Redesigning a nanobody against a phage HAD-like domain protein

The target is a HAD-like domain containing protein from an uncultured Caudovirales phage: MKLSFDFDGTLSRIDVQEYAKSLVESGHEVWIITSRYSAEAGMEKGWPWIEQQNLAVFSVAEECGILTERIIFTNGEAKINWIKSQGFAFHLDDDVDELMKISEGQDPCRPVNVDHFEWKKTCNVR

The starting nanobody, numbered sequentially along its chain: QVQLVESGGGLVQAGGSLRLSCAASGSILSNNTAGWYRQAPGKQRELVAAINEDDEINYADSVKGRFTLSRDNAKNTVYLQMNSLKPEDTAVYYCNVDYGRDYWGQGTQVTVSS

Structure prediction before any mutation:
């Protein structure tokens, strides 16, 4: 199964990290899709602090067993642009606006709100 | 709806000073990366100064020591103090904030006469 996770408010949480790690250990393809700027895009914008700030993303990815090439920085673009037609079964996020865009995008990917009390059951239903 | 309003531009003699202000609705300038960019006719828009949510500031080399970026959280406003102005500082100055995406002001003209 191919899944994607937001970082801030999602994988930044320990309980979400534990779930993502269990998915990787079970052989699922796990990605991070974050609205953060990449270090390169940040430098071009004149934001040299982005590289240091993004260390948290790479540290969590390493802890969860998520491959570096499976980390997408959208540079503030809508995540549906990176999810559509890419075979993701689920996208986990805390941002209701991003989840609504995925739901409205006519893509098979199912948005999951990690602030919903039973969010793990939504991923396991399929 | 995010609106950024720049003010403080104008005509000034070389060696003079100006203070630019950028005000926004809500608290978006106090909690996000914000800054100033400038564009002279026929040139690409370039960084002048940016401040992040931790109050770390980056200045373009061409303005270091002459320009000071500051933020007033109570007024949700960022300021650019521009001292020792040179003719090459002549440009339209734009306020920018990263609030889920880039928001830009309409720009304010700064003209430095020799």
């Amino acid at each position: 199964m191919k899944l994607s996770f937001d970082f801030d408010g999602t994988l930044s949480r320990i309980d979400v990290q534990e779930y993502a790690k269990s998915l990787v250990e079970s052989g699922h393809e796990v990605w991070i899709i974050t609205s953060r700027y990449s270090a390169e895009a940040g430098m071009e914008k004149g934001w040299p602090w982005i590289e240091q700030q993004n260390l948290a993303v790479f540290s969590v990815a390493e802890e969860c067993g998520i491959l570096t090439e499976r980390i997408i920085f959208t540079n503030g673009e809508a995540k549906i642009n990176w999810i559509k037609s890419q075979g993701f079964a689920f996208h986990l996020d805390d941002d209701v606006d991003e989840l609504m865009k995925i739901s409205e995008g006519q893509d098979p990917c199912r948005p999951v709100n990690v602030d919903h009390f039973e969010w793990k059951k939504t991923c396991n239903v399929r | 709806q995010v609106q950024l309003v720049e003010s403080g531009g104008g005509l000034v003699q070389a060696g003079g000073s100006l203070r630019l202000s950028c005000a926004a609705s809500g608290s978006i300038l106090s909690n996000n990366t914000a800054g100033w960019y400038r564009q002279a006719p026929g040139k690409q828009r370039e960084l002048v100064a940016a401040i992040n949510e931790d109050d770390e500031i980056n200045y373009a080399d061409s303005v270091k020591g002459r320009f000071t970026l500051s933020r007033d959280n109570a007024k949700n406003t960022v300021y650019l103090q521009m001292n020792s102005l040179k003719p090459e500082d002549t440009a339209v100055y734009y306020c920018n904030v990263d609030y889920g995406r880039d928001y830009w002001g309409q720009g304010t003209q700064v003209t430095v006469s020799s």

All structures and binding effects here are computed estimates that still need experimental confirmation.

Q: Could T33->R with A50->D cost the binder some of its grip on the target?

A: Yes, the predicted grip loosens greatly, so the starting design stays. Binder T33 in CDR1 and A50 in CDR2 originally rest against target W47 and W49, respectively. The variant has no reliable pose, perhaps because larger, charged side chains fit poorly beside these rings.

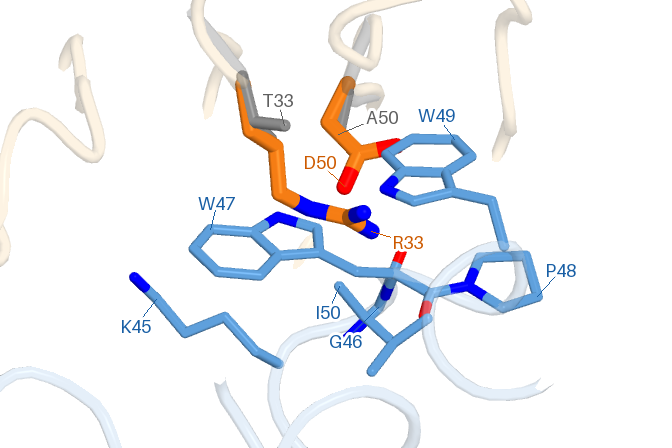
T33->R and A50->D overlaid on the earlier pose near target W47 and W49, with old side chains gray, new ones orange and target residues blue. Only one of the repeated predictions is pictured each time, with dashes for its possible hydrogen bonds; the text goes by what most predictions agree on, which may be fewer bonds.

Q: Should A50->F with D98->W be considered a gain-of-binding variant?

A: No, predicted binding falls sharply, and both replacements are dropped. Binder A50 and CDR3's D98 lie against target W49 and W47. Aromatic rings often pair well with tryptophan, but no dependable pose emerges, suggesting that at least one lacks room.

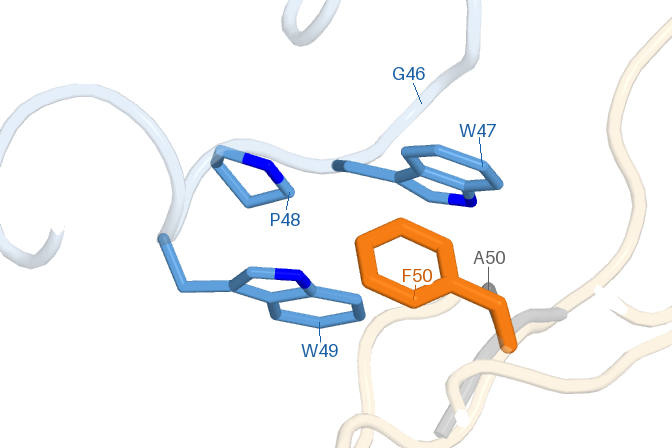
A50->F overlaid on the earlier pose near target W47 and W49.

Q: Could you help me understand how T33->F with R101->Q affects recognition?

A: Predicted recognition suffers badly, so neither is kept. Binder T33 contacts target W47, while R101 in CDR3 only grazes target G76. Crowding at 33 is plausible, though the variant's placement is too uncertain to tell.

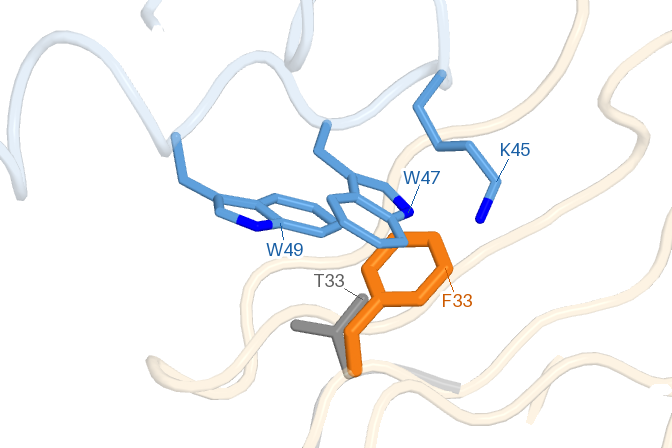
T33->F overlaid on the earlier pose near target W47 and W49.

Q: How do N52->Y, E53->K, G100->R and D102->Y alter recognition of the target?

A: Recognition is predicted to worsen greatly, and the set is discarded. Binder E53 and G100 make only marginal contact, but N52 lies against target W49, and D102 bonds to target Y37 and K45. Tyrosine cannot keep D102's salt bridge to that lysine, which may help explain why no credible pose forms.

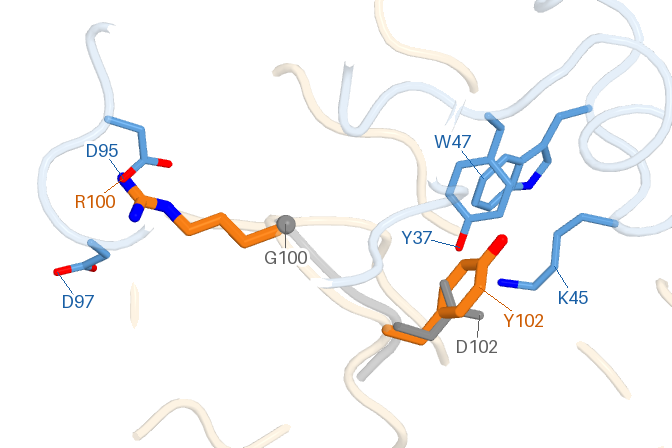
G100->R and D102->Y overlaid on the earlier pose near target Y37, K45 and D95.

Q: Is T33->L with E56->M a gain-of-affinity pair?

A: No, computed affinity drops steeply, leaving the starting design in place. Binder E56 in CDR2 merely brushes target W49. The pose is again unreliable, and failures with arginine, phenylalanine and leucine suggest that position 33 has little space beside target W47.

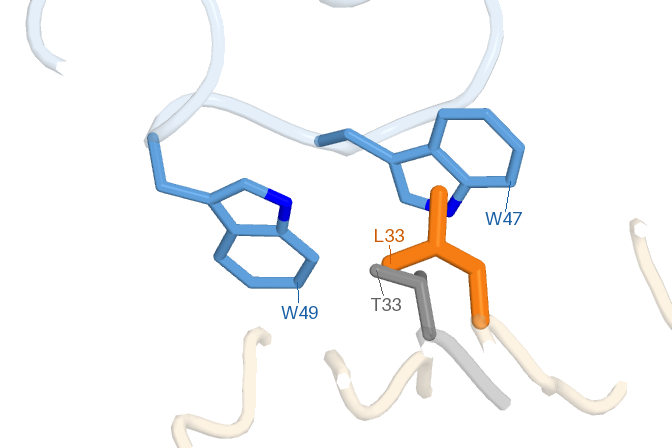
T33->L beside target W47 and W49.

Q: Could L29->K with G100->R cost the binder some grip?

A: No, the predicted grip tightens, making this the best design so far. Binder position 29 in CDR1 has no lasting contact either way. Where glycine only skimmed target G76, R100 forms salt bridges with target D94 and D95 and a backbone hydrogen bond to target S35. Binder R101 also pairs with target E98, and D102 gains a backbone bond to target G76. Positive charge seems to suit this acidic patch, so the earlier failure involving G100->R probably arose from its companions.

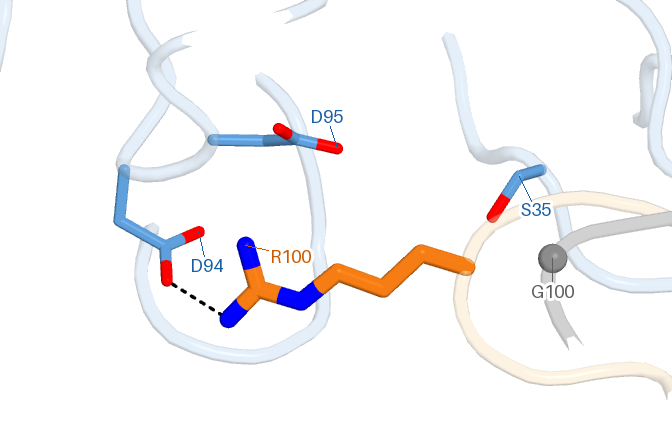
G100->R with target S35, D94 and D95.

Q: Does N31->I with D98->F count as a gain-of-binding variant?

A: Yes, it gains predicted binding and becomes the best design so far. Binder position 31 still makes no stable contact. D98 touched only target W47, whereas F98 nestles against target Y37, W47 and G76. An uncharged ring plausibly suits this aromatic surface, outweighing the loss of binder D102's contacts with target G76.

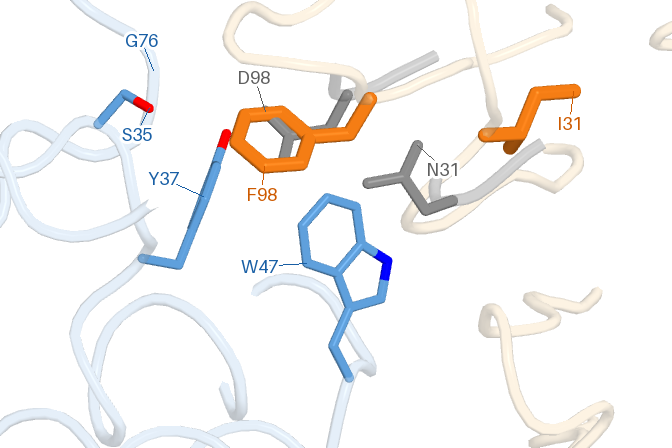
D98->F and N31->I, with target Y37, W47 and G76.

Q: I wonder what T33->E, N58->P, F98->L and R100->H do to recognition?

A: Modelled recognition suffers heavily, and none is retained. Binder E33 adds a hydrogen bond to target W49, but P58 in CDR2 loses asparagine's bond to the target G46 backbone. L98 no longer reaches target G76, and H100, usually neutral, gives up the salt bridges to target D94 and D95. Any of these losses could contribute.

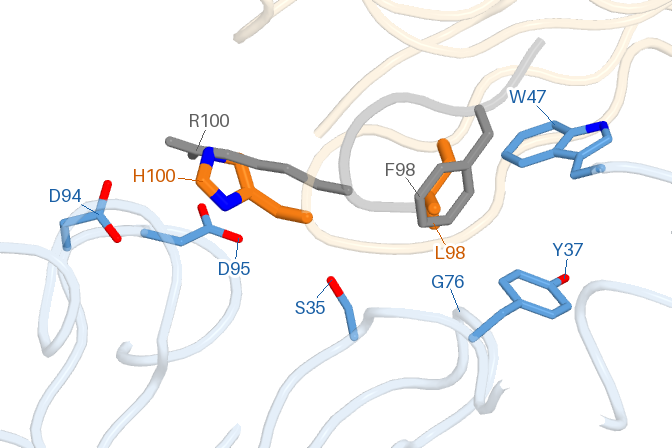
R100->H and F98->L near target Y37, W47, D94 and D95.

Q: How do N96->H and F98->L change the way the binder recognises the target?

A: Predicted recognition is far worse, so both are set aside. Binder H96 in CDR3 leans on target W47 instead of hydrogen bonding to target K45, and L98 again misses target G76. Binder D102's salt bridge and binder Y37's packing with K45 also vanish, suggesting that the network around this lysine matters.

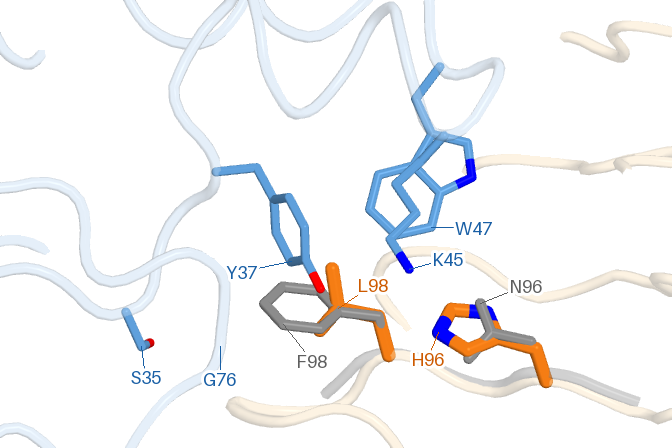
F98->L and N96->H near target Y37, K45 and W47.

Q: Are A50->L and R101->K together a gain-of-affinity change?

A: No, expected affinity is much lower, and neither carries forward. Binder R101 had been forming salt bridges with target D95 and E98, and lysine preserves its charge. Suspicion therefore leans toward position 50 beside target W49, since every variant enlarging that alanine, including this one, lacks a trustworthy pose.

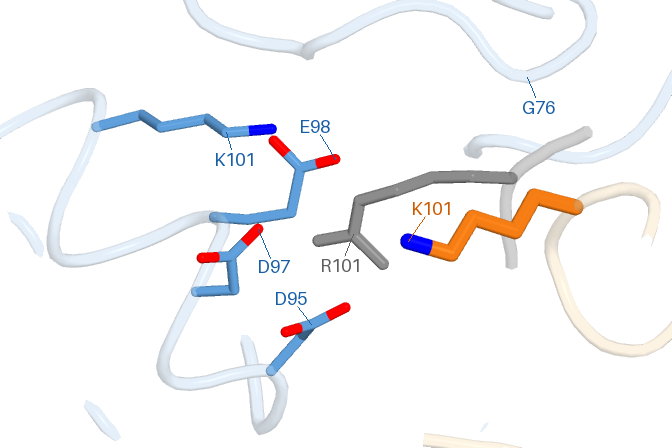
R101->K near target D95, E98 and K101.

Q: Could N96->Y, F98->M, R100->Y and R101->Q weaken the binder's grip?

A: Yes, the modelled grip loosens greatly, and the set is rejected. Binder Y96 trades a hydrogen bond to target K45 for packing on K45 and W47, while M98 leaves target W47 and touches S35. Y100 and Q101 hardly reach the target, and binder D102 loses its pairing with K45. Stripping away these salt bridges probably accounts for much of the decline.

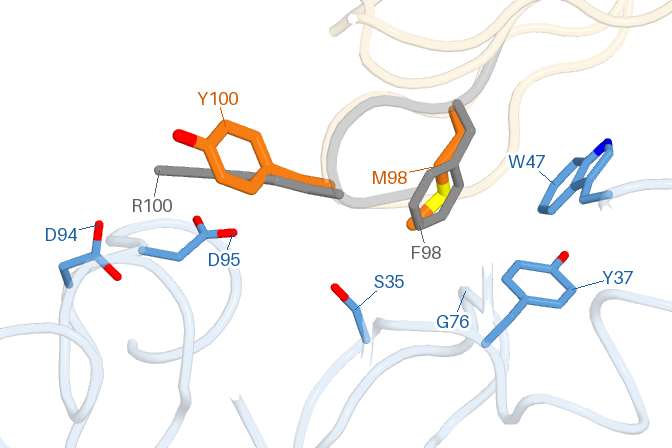
F98->M and R100->Y near target Y37, W47, D94 and D95.

Q: Should I51->F with R101->F be considered a gain-of-binding variant?

A: No, it loses predicted binding and is not kept. Binder position 51 in CDR2 only brushes target W49 either way. F101 lies against target A78, E98 and K101, removing a possible repulsion with that lysine but surrendering the salt bridges to target D95 and E98. The exchange appears unfavorable.

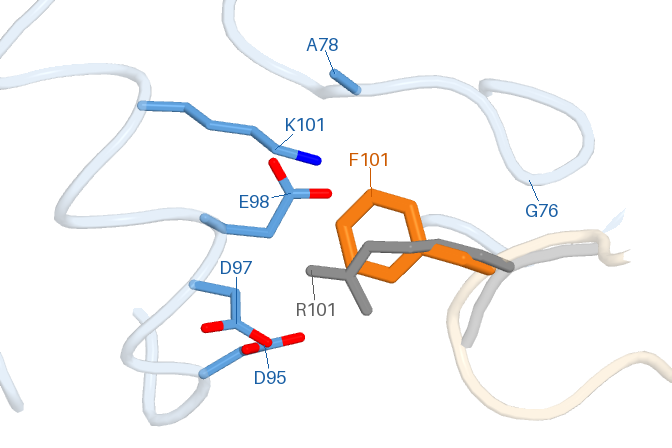
R101->F near target A78, D95, E98 and K101.

Q: Can you explain the effect of F98->M with R101->F on recognition?

A: Recognition suffers in the prediction, so the best design so far stands. Binder M98 keeps phenylalanine's partners and adds target S35, and binder D102 regains its backbone bond to target G76. Yet F101 again forfeits arginine's salt bridges, and the added contacts apparently cannot compensate.

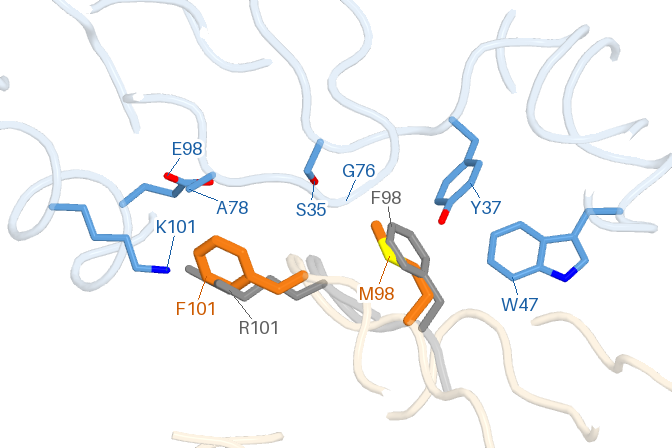
R101->F and F98->M near target Y37, W47, E98 and K101.

Q: How do K29->Y, S30->G, A34->M and Y99->D alter recognition?

A: Predicted recognition improves, and all four enter the best design so far. Binder Y29 only grazes target D8, G9 and D94, while positions 30, 34 and 99 make no lasting contact before or after. Binder N32 gains a hydrogen bond to target Q53. The CDR1 and CDR3 loops may settle differently, but the contacts explain little and single out no replacement.

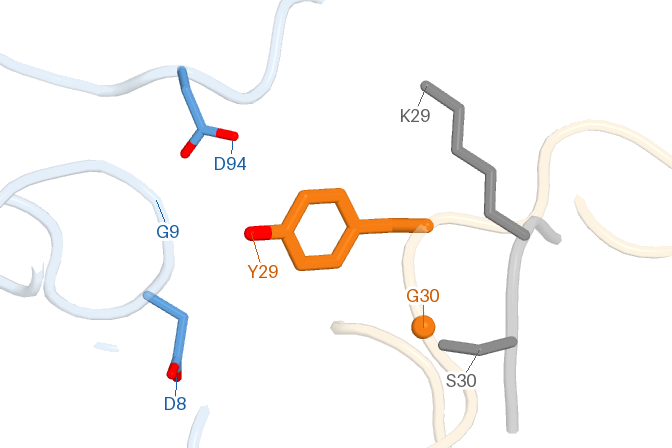
K29->Y and S30->G near target D8, G9 and D94.

Q: Is the combination Y29->L, N52->V, F98->L and D102->Y a gain in affinity?

A: No, predicted affinity falls sharply, and it is discarded. No convincing pose remains. Beyond Y29's faint contact, the replacements alter the binder side chains resting on target W49, W47 and Y37, and remove the charge that pairs with target K45. Their separate effects cannot be untangled.

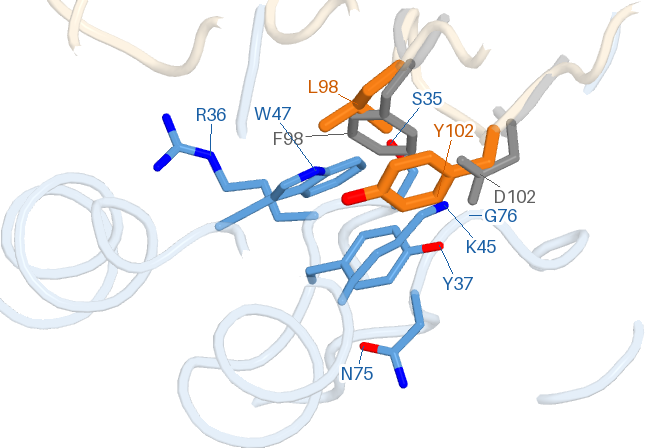
D102->Y and F98->L overlaid on the earlier pose near target Y37, K45 and W47.

Q: Could Y29->S, I51->L, N52->Q and R100->T cost the binder some grip?

A: Yes, the computed grip is far looser, and none is adopted. Binder Y29 and I51 touch the target only lightly, but N52 sits against target W49, and threonine cannot reproduce R100's salt bridges to target D94 and D95. Either change might explain the absence of a reliable pose.

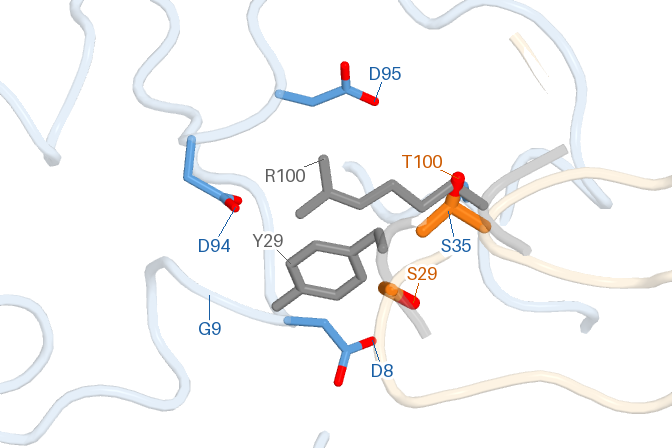
R100->T and Y29->S overlaid on the earlier pose near target D8, D94 and D95.

The best design overall carries L29->Y, S30->G, N31->I, A34->M, D98->F, Y99->D and G100->R. It has a confidently modelled interface and is predicted to bind far better than the start.

Final sequence: QVQLVESGGGLVQAGGSLRLSCAASGSIYGINTMGWYRQAPGKQRELVAAINEDDEINYADSVKGRFTLSRDNAKNTVYLQMNSLKPEDTAVYYCNVFDRRDYWGQGTQVTVSS

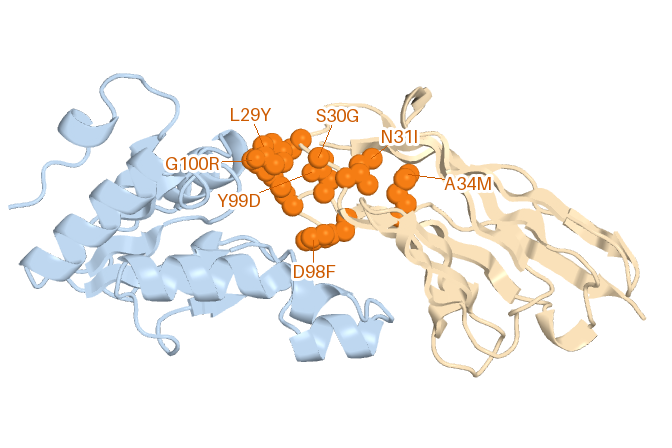
The final complex, with the target pale blue, the binder pale orange and side chains differing from the start as orange spheres.

Every trial combines replacements, so the preferences of individual positions are inferences. The predictions favor arginines at binder 100 and 101, facing target D94, D95 and E98, and phenylalanine at 98, against target Y37, W47 and G76. Around target K45, they favor an acidic D102 and the binder's framework aromatics Y37 and W104, with N96 left unchanged. Along target G46 to W49, they favor compact T33, A50 and N52, with N58 hydrogen bonding to the backbone.

The changes to avoid, on these predictions, are enlarging binder 33 or 50 beside the target's tryptophans, replacing N52, putting leucine, methionine or tryptophan at 98, and removing the charges at 100, 101 or 102.